# A nanobody against the protocatechuate 3,4-dioxygenase beta chain

Target, the bacterial protocatechuate 3,4-dioxygenase beta chain: MDNDLIRNYAKTGDPIGERIIVHGRVLDENARPVPNTLVEIWQANAGGRYRHRKDTYLAPIDPNFGGCGRTLTDEQGCYVFRTVKPGAYPWRNWVNNWRPAHIHFSVFGSAFAQRLITQMYFEGDPLIANCPIVRTIPDPRAIDQLVAALDLNATIPLDSIAYKFDIVLRGQRSTYFENRPEGN

Starting nanobody: QVQLVESGGGLVQAGGSLRLSCTASGYTGYILSSAWYRQAPGKERELVAAIIVSTLKEYADSVKGRFTISRDNTKNTVSLQMDSLKPEDTAVYYCNAVLQGGRSSPTSKFWGQGTQVTVSS

The two are predicted to dock like this:
């Protein structure tokens, strides 16, 4: 139901922005697929504006875009979202203080219902290296795992550009989660 | 080697129906998405319908409400049910599949040879 962010809040038309597909697999520590796991996303609109009362950034709200979606992984651990690429936005009056385009992810572990939270970035975005949030991540290899790869073969020409983002729940190669202690 | 085999094309009167089928053979792995495209003479190939990870369907505006895409994972088959056909639906219809390779392998894209659909007035 709610994995199509282009349509799930549309009122008078389509939301403004570049249409994208974000897909990937949820994997355990042995790279096995994790089926029937809830994946949720939230993001700014194409102008970098979030839909909530306290966002003071000057970019306008898009009346056709809610910015939230959810889905269950299938039997092979696969998920998909259709959305628009979120805009970058200035975070502070600091020199080089921009947040790159990003999508927030929440994944529920199948055994423990623990909500795990991370952020996805986009391959090729020059803002990633100087993002104040990304700089808090101590391991550069963990940063690389948060960058969704452009997936030209999954791209629907003249319709949607595809990005692949796999999420690894546990183990030495786990995705960096904002709400999990190191080594868990 | 992976091959996509289309069937079900042909000649039909306006207002009639056809069902196209596309079966993957030689396939190992997971079909991430399946789609139908069409190309009329002198025009560019255009998307007709797509199904992605079994949950996301997309249709061209010109076929919404008339065409239905579906996938049968047990037979590795994607189908396009075409109802209320119009002469402007006349085209060669191509099946497309995007396959997820192994664990670290990139996705790969395959096309069928095409099947002619002709809608007479």
């Amino acid at each position: 139901m709610d994995n199509d962010l282009i349509r799930n809040y549309a009122k008078t038309g389509d939301p403004i922005g570049e249409r994208i597909i974000v897909h990937g697999r949820v994997l355990d520590e042995n790279a096995r697929p994790v089926p029937n796991t809830l994946v949720e996303i939230w993001q700014a609109n194409a102008g970098g504006r979030y839909r909530h009362r306290k966002d003071t950034y000057l970019a306008p709200i898009d009346p056709n875009f809610g910015g939230c979606g959810r889905t269950l992984t299938d039997e092979q651990g696969c998920y998909v979202f259709r959305t628009v690429k979120p805009g970058a936005y200035p975070w502070r009056n600091w020199v080089n203080n921009w947040r790159p385009a990003h999508i927030h992810f929440s994944v529920f572990g199948s055994a423990f219902a623990q909500r795990l939270i991370t952020q996805m970035y986009f391959e090729g975005d020059p803002l990633i290296a100087n993002c104040p949030i990304v700089r808090t991540i101590p391991d550069p290899r963990a940063i690389d795992q948060l960058v969704a790869a452009l997936d030209l073969n999954a791209t629907i020409p003249l319709d949607s550009i595809a990005y692949k983002f796999d999420i690894v729940l546990r183990g030495q190669r786990s995705t960096y989660f904002e709400n999990r202690p190191e080594g868990n | 080697q992976v091959q996509l085999v289309e069937s079900g094309g042909g000649l039909v009167q306006a207002g009639g129906s056809l069902r196209l089928s596309c079966t993957a053979s030689g396939y190992t792995g997971y079909i991430l998405s399946s789609a139908w495209y069409r190309q009329a003479p002198g025009k560019e190939r255009e998307l007709v319908a797509a199904i992605i990870v079994s949950t996301l369907k997309e249709y061209a505006d010109s076929v919404k409400g008339r065409f239905t895409i579906s996938r049968d994972n047990t037979k590795n088959t994607v189908s396009l049910q075409m109802d209320s056909l119009k002469p402007e639906d006349t085209a060669v219809y191509y099946c497309n599949a995007v396959l997820q390779g192994g664990r670290s392998s990139p996705t790969s894209k395959f096309w069928g040879q095409g099947t002619q659909v002709t809608v007479s007035s």

The site spans the target's strands around His23 and Val80, its N-terminus, and the stretch from Asp151 to Ile156. The nanobody's CDR1 lies against His23 and Cys78, CDR2 covers Val80 and Arg82, and CDR3 reaches Asn153 and Ala31. Numbering is sequential along each chain and follows no antibody scheme.

All structures and binding changes here come from computer prediction, and none is measured. Each round mutates the incumbent, the best design so far, and is judged against it.

## Round 1: L32F and K109R

The calculation disfavors this pair. In CDR1, Phe32 keeps the leucine's contact with the target's His23 and adds Ala154. In CDR3, Arg109 trades the lysine's packing against Asn153 for hydrogen bonds to the target backbone at Asn153 and Thr155. The binder's Val53 loses Cys78, but other contacts form, leaving no clear cause. The starting design stays.

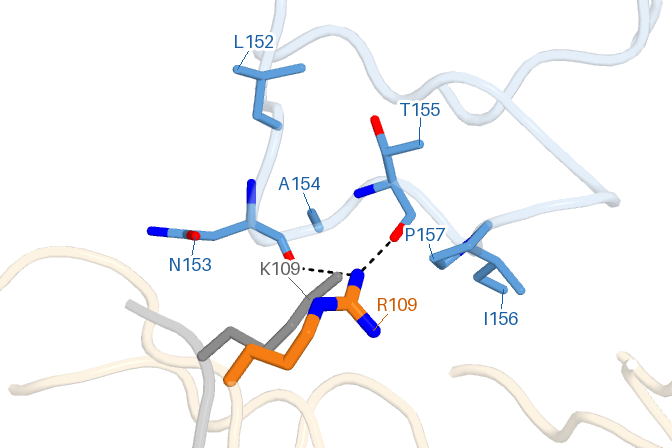
K109R near the target's Asn153 and Thr155, with the old side chain gray, the new one orange and target residues blue. Each close-up shows one of several predicted models, with close polar atoms joined by dashes; a bond that most other predictions lack is treated as absent in the text.

## Round 2: I52W and K109L

The predicted effect is strongly negative, and both mutations are dropped. Ile52 in CDR2 only grazes the target's Ile21, Val80 and Ile156, while Lys109 rests against Asn153. The variant cannot be placed reliably. Tryptophan may be too large, or leucine a poor partner for the polar Asn153.

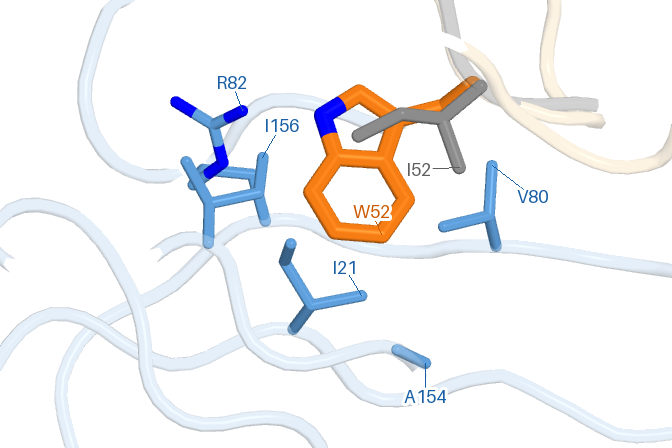
I52W, overlaid on the earlier design's pose, near the target's Ile21, Val80 and Ile156.

## Round 3: L32P and L56Y

These mutations are heavily disfavored and discarded. The binder's Leu32 normally touches His23, and Leu56 in CDR2 sits among the target's Asp4, Val80 and Arg82. No dependable complex emerges. Proline could distort CDR1 and tyrosine could crowd position 56, but their effects cannot be separated.

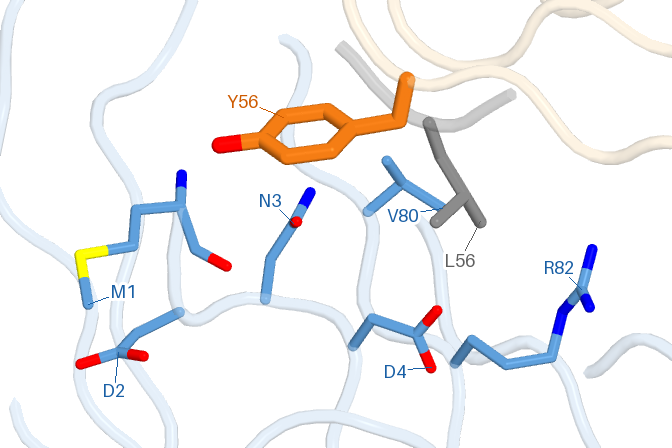
L56Y, overlaid on the earlier design's pose, near the target's Asp4, Val80 and Arg82.

## Round 4: A50W and K109H

The predicted effect is negative, so the incumbent stands. Trp50 in CDR2 rests against the target's Ile156, which alanine hardly reaches, and His109 keeps the Asn153 contact while adding a hydrogen bond to its backbone. The binder's Glu58 loses a salt bridge to Arg19 but also escapes the like-charged Asp159, so the contacts give no clean explanation.

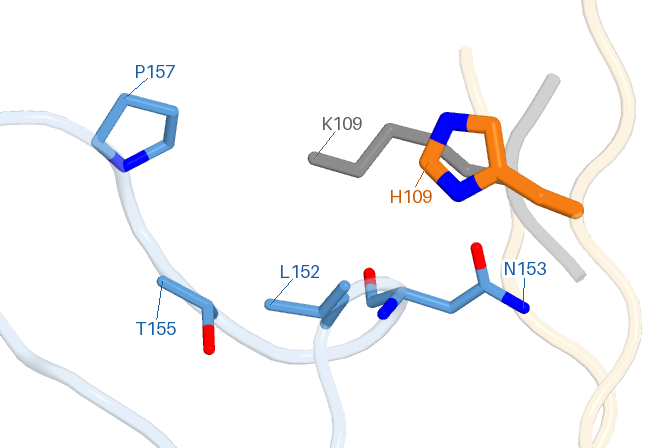
K109H beside the target's Leu152, Asn153 and Thr155.

## Round 5: T107N and S108D

This CDR3 pair is disfavored and set aside. Thr107 lies against the target's Asp151 and hydrogen-bonds to it, whereas Asn107 retains only a backbone hydrogen bond with Asn153. Position 108 just brushes Asn153 as either serine or aspartate. Losing the hold on Asp151 is a plausible cost, though the added negative charge may contribute.

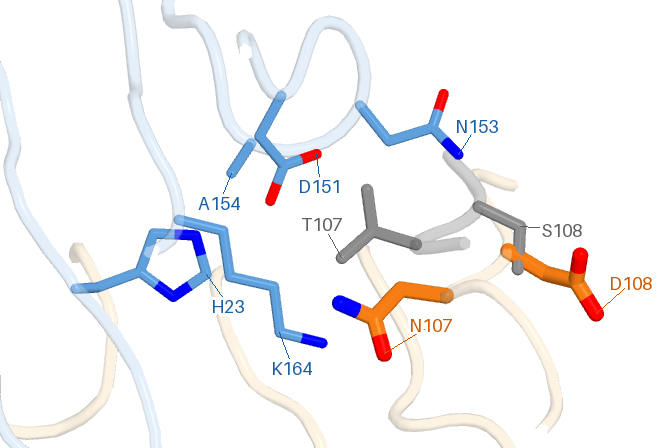
T107N and S108D near the target's Asp151 and Asn153.

## Round 6: Y30K and T55D

The calculation strongly disfavors the combination, and neither mutation is kept. Tyr30 in CDR1 hydrogen-bonds to the target's Asp74 and leans on Gln76 and Cys78, while Thr55 in CDR2 hydrogen-bonds to Asn3. The variant's placement is uncertain. Lysine might complement Asp74 but lacks a flat packing surface, and Asp55 brings negative charge toward an acidic N-terminus.

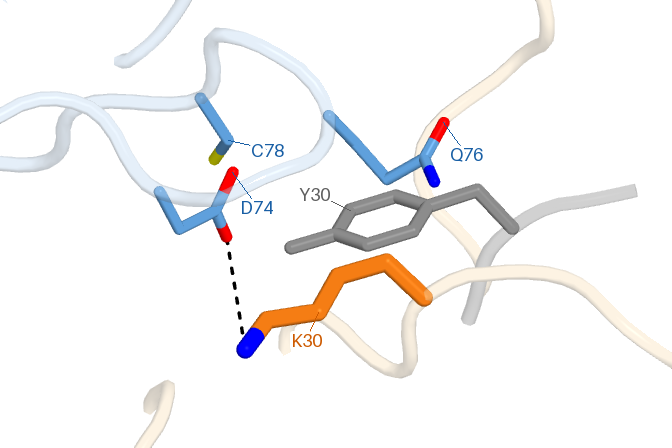
Y30K near the target's Asp74, Gln76 and Cys78.

## Round 7: R103Y

The predicted effect is positive, and R103Y joins the incumbent. Arg103 in CDR3 touches the target's Ala31; tyrosine keeps that contact and extends to Leu27 and Val168. An aromatic ring probably suits this nonpolar patch better than a charged side chain. The binder's Ser105 also gains a backbone hydrogen bond with Lys164.

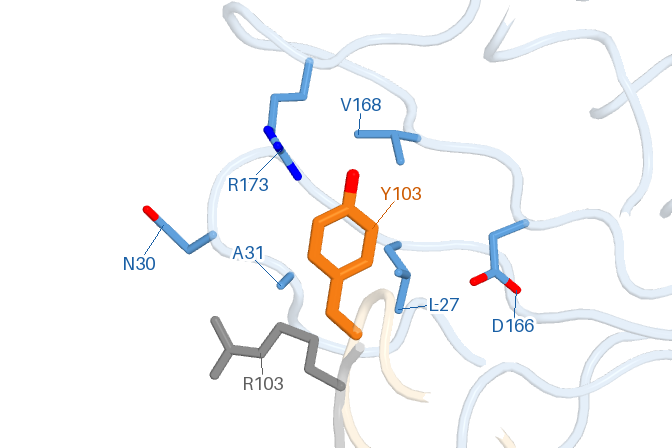
R103Y among the target's Leu27, Ala31 and Val168.

## Round 8: V53I and K109R

The pair is disfavored, leaving the incumbent unchanged. Ile53 in CDR2 meets the same target residues as valine, Cys78 and Val80. Lys109 by now hydrogen-bonds to the Asn153 backbone, and arginine adds a bond to that of Thr155. Meanwhile the binder's Thr55 loses its bond to Asn3 and Leu56 loses Arg82, suggesting that CDR2 sits less well.

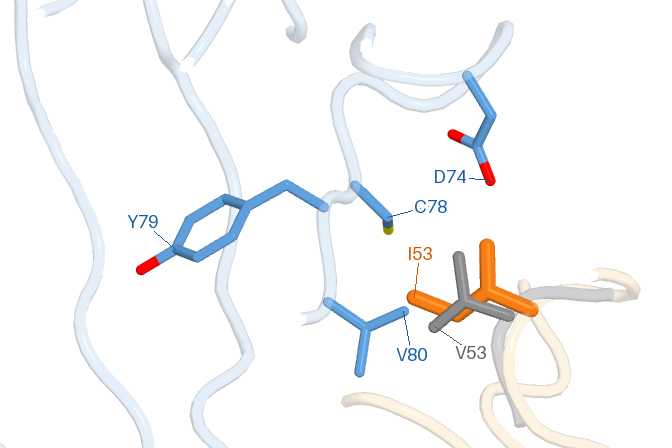
V53I beside the target's Cys78 and Val80.

## Round 9: K109R

On its own, K109R has a negative predicted effect and is not retained. Arginine keeps the hydrogen bond to the target's Asn153 backbone and adds one at Thr155, but gives up lysine's packing against Asn153. The extra bond evidently does not make it the better fit. This mutation may also account for some of the loss in rounds 1 and 8.

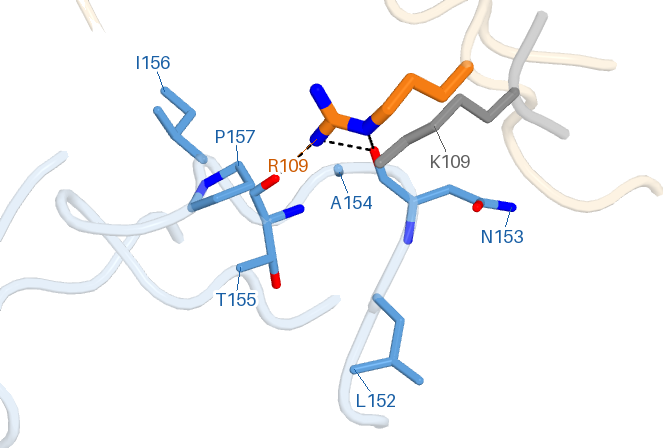
K109R along the target's Asn153, Ala154 and Thr155.

## Round 10: L32F and E58L

The calculation favors this pair, and both mutations are carried forward. Phe32 contacts the target's His23 as leucine does. Glu58 in CDR2 forms a salt bridge with Arg82 but lies close to the acidic Asp159; Leu58 stays against Arg82 with neither charge interaction. Relieving the repulsion may outweigh the lost bridge, although neither mutation is tested alone.

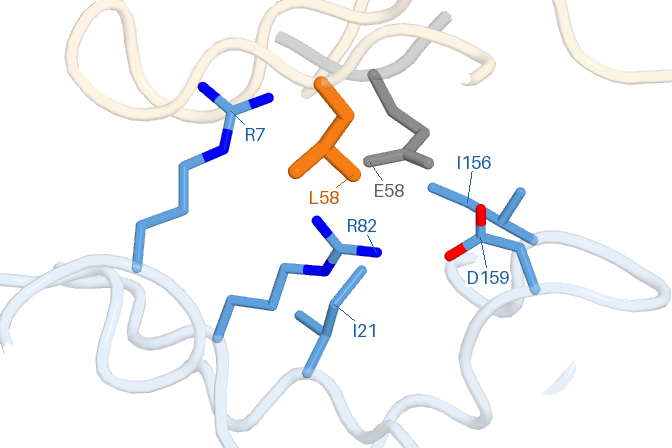
E58L near the target's Arg82, Ile156 and Asp159.

## Round 11: Y30W and L56R

The predicted effect is sharply negative, with no trustworthy binding pose, and the incumbent holds. Tryptophan removes the binder's Tyr30 hydroxyl, the likely hydrogen-bond partner of Asp74. Arginine replaces Leu56 beside the target's Val80 and Arg82, where it could meet repulsion despite the nearby Asp4. Either change could be responsible.

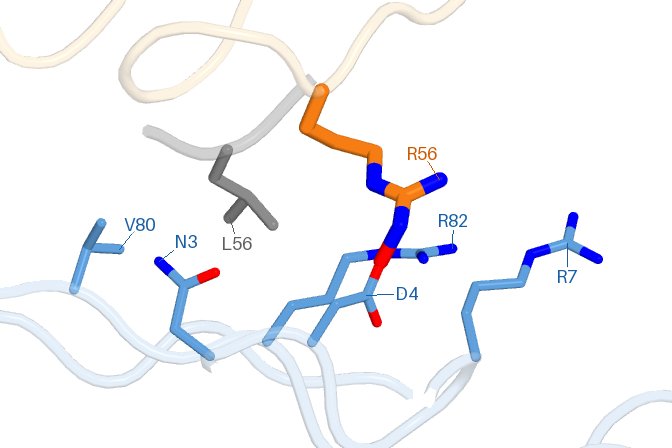
L56R near the target's Asp4, Val80 and Arg82.

## Round 12: T55G

This single mutation is strongly disfavored and left behind. The binder's Thr55 touches the target's Met1 and hydrogen-bonds to Asn3, whereas glycine keeps no lasting contact. Tyr30 also loses packing against Asp74, and Val53 against Cys78. Threonine probably both holds the target's N-terminus and steadies CDR2, which glycine would make more flexible.

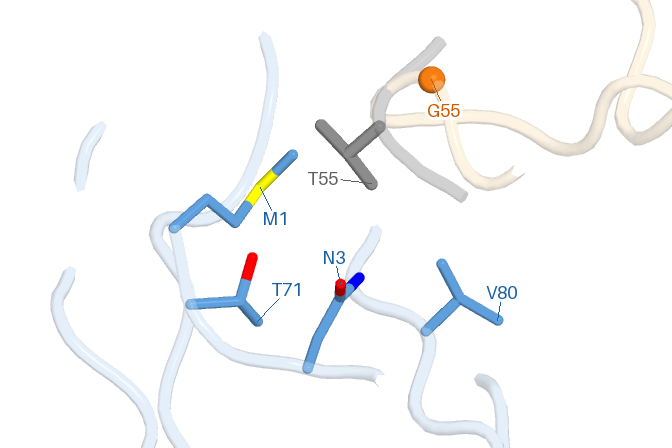
T55G near the target's Met1 and Asn3.

## Round 13: V98N and Q100L

The calculation disfavors these CDR3 mutations, so both are dropped. Asn98 gains a hydrogen bond to the target's Asn153 backbone, where valine makes only glancing contact. Leu100, however, scarcely reaches Arg25, against which glutamine rests, and the binder's Thr107 loses its hydrogen bond to Asp151. These losses may outweigh the new bond.

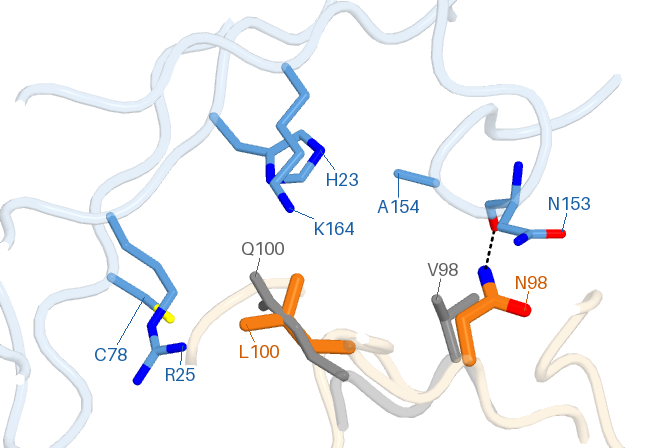
V98N and Q100L near the target's His23, Arg25 and Asn153.

## Round 14: I52Y and S54L

The predicted effect is positive, and this variant becomes the incumbent. Tyr52 keeps isoleucine's contact with the target's Val80 and adds Ile21. Ser54 has no persistent partner, but Leu54 nestles against Met1, Asp74, Tyr79 and Val80, with a backbone hydrogen bond to Asn3.

The binder's Val53 loses Cys78 and Val80, while Phe32 gains Val80 and Gln100 hydrogen-bonds to His23. Fuller coverage of the nonpolar strand surface likely explains the gain, which belongs to the pair.

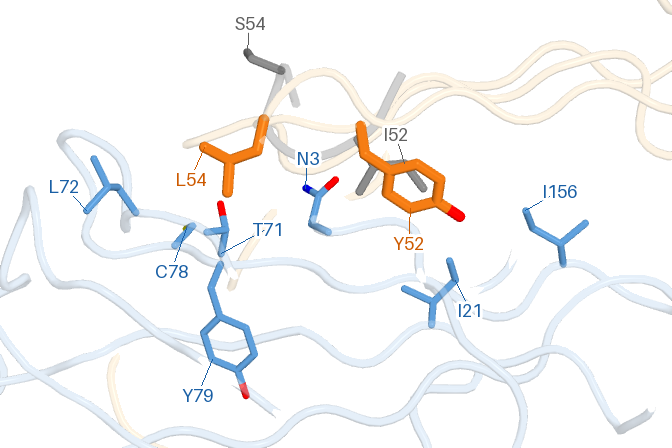
I52Y and S54L near the target's Asn3, Ile21 and Tyr79.

## Round 15: K109R

In this background, K109R is strongly disfavored and is not kept. Arginine lies against the target's Asn153 just as lysine does, without the backbone hydrogen bonds it makes in earlier rounds. The binder's Val98 loses contact with Asn153, a small change that does not explain so large a drop.

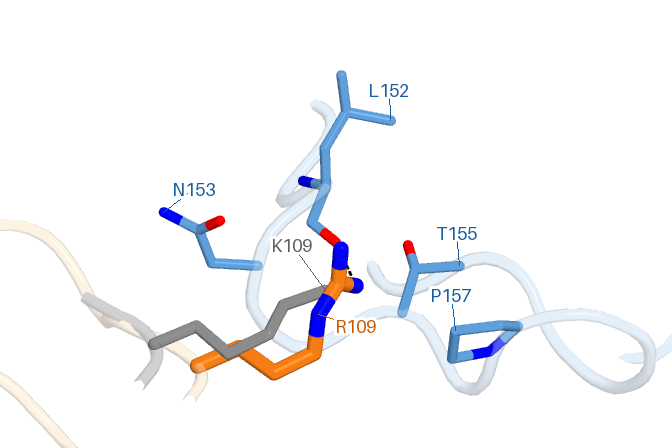
K109R near the target's Leu152, Asn153 and Pro157.

## Round 16: G102L

The predicted effect is severely negative, so glycine stays. Gly102 in CDR3 only skims the target's Lys164 and Asp166, yet the leucine variant has no reliable pose. With so little contact to lose, the cause may be loop shape: glycine permits backbone angles that leucine resists.

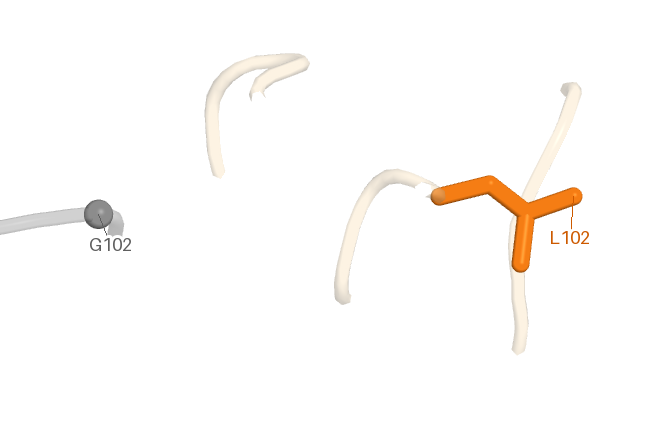
G102L overlaid on the earlier design's pose, with no target residue close enough to be drawn.

## Round 17: T107A

The calculation strongly disfavors T107A, and the incumbent remains. Alanine removes the binder's hydroxyl that bonds to Asp151, along with some packing surface, and the complex can no longer be placed with confidence. Together with round 5, this suggests that threonine's fit against the target's Asp151 anchors CDR3.

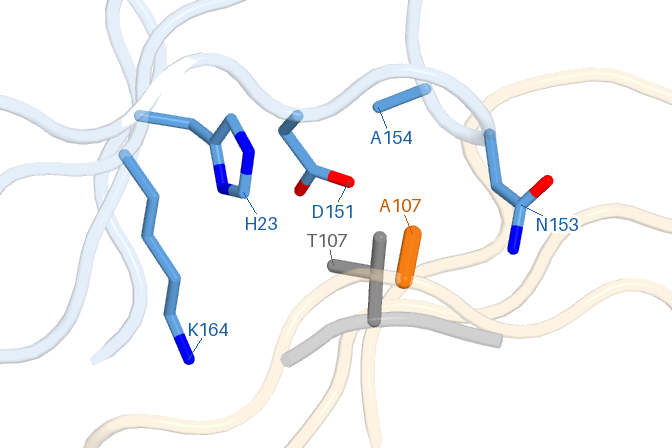
T107A near the target's Asp151 and Asn153.

## The final design

The best design overall comes from round 14: QVQLVESGGGLVQAGGSLRLSCTASGYTGYIFSSAWYRQAPGKERELVAAIYVLTLKLYADSVKGRFTISRDNTKNTVSLQMDSLKPEDTAVYYCNAVLQGGYSSPTSKFWGQGTQVTVSS

It carries L32F, I52Y, S54L, E58L and R103Y. Its interface is modelled with confidence, and its predicted binding is far better than that of the starting nanobody.

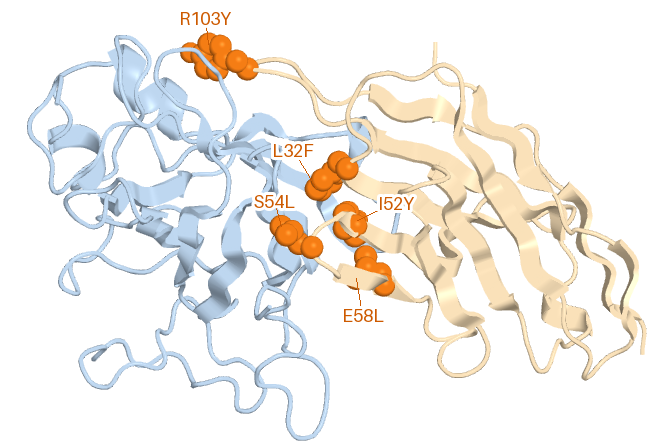
The whole final complex, target pale blue and binder pale orange, with side chains that differ from the start as orange spheres.

## What this target wants from a binder

The predictions favor aromatic and aliphatic side chains across the target's strands. The binder's Phe32, Tyr52, Leu54 and Leu56 converge on Val80, and the neutral Leu58 lies against Arg82. Tyr103, the only gain isolated to one mutation, covers Leu27, Val168 and Arg173 in the final complex.

They also favor keeping particular polar residues: the binder's Thr107 at Asp151, Lys109 at Asn153, and Thr55, although its bond to Asn3 is not evident in the final model. Gly102 appears to need its flexibility. Tyr30 at Asp74, Gln100 at His23 and Arg25, and Leu56 also look worth preserving, but are replaced only in paired mutations.

The clearest changes to avoid are arginine at 109, bulk at 102, and trimming the threonines at 55 or 107. Added hydrogen bonds to the backbone around Asn153 never accompany a predicted gain in the variants that mutate 98 or 109 to make them. The calculation favors extending nonpolar contact while leaving the polar anchors intact.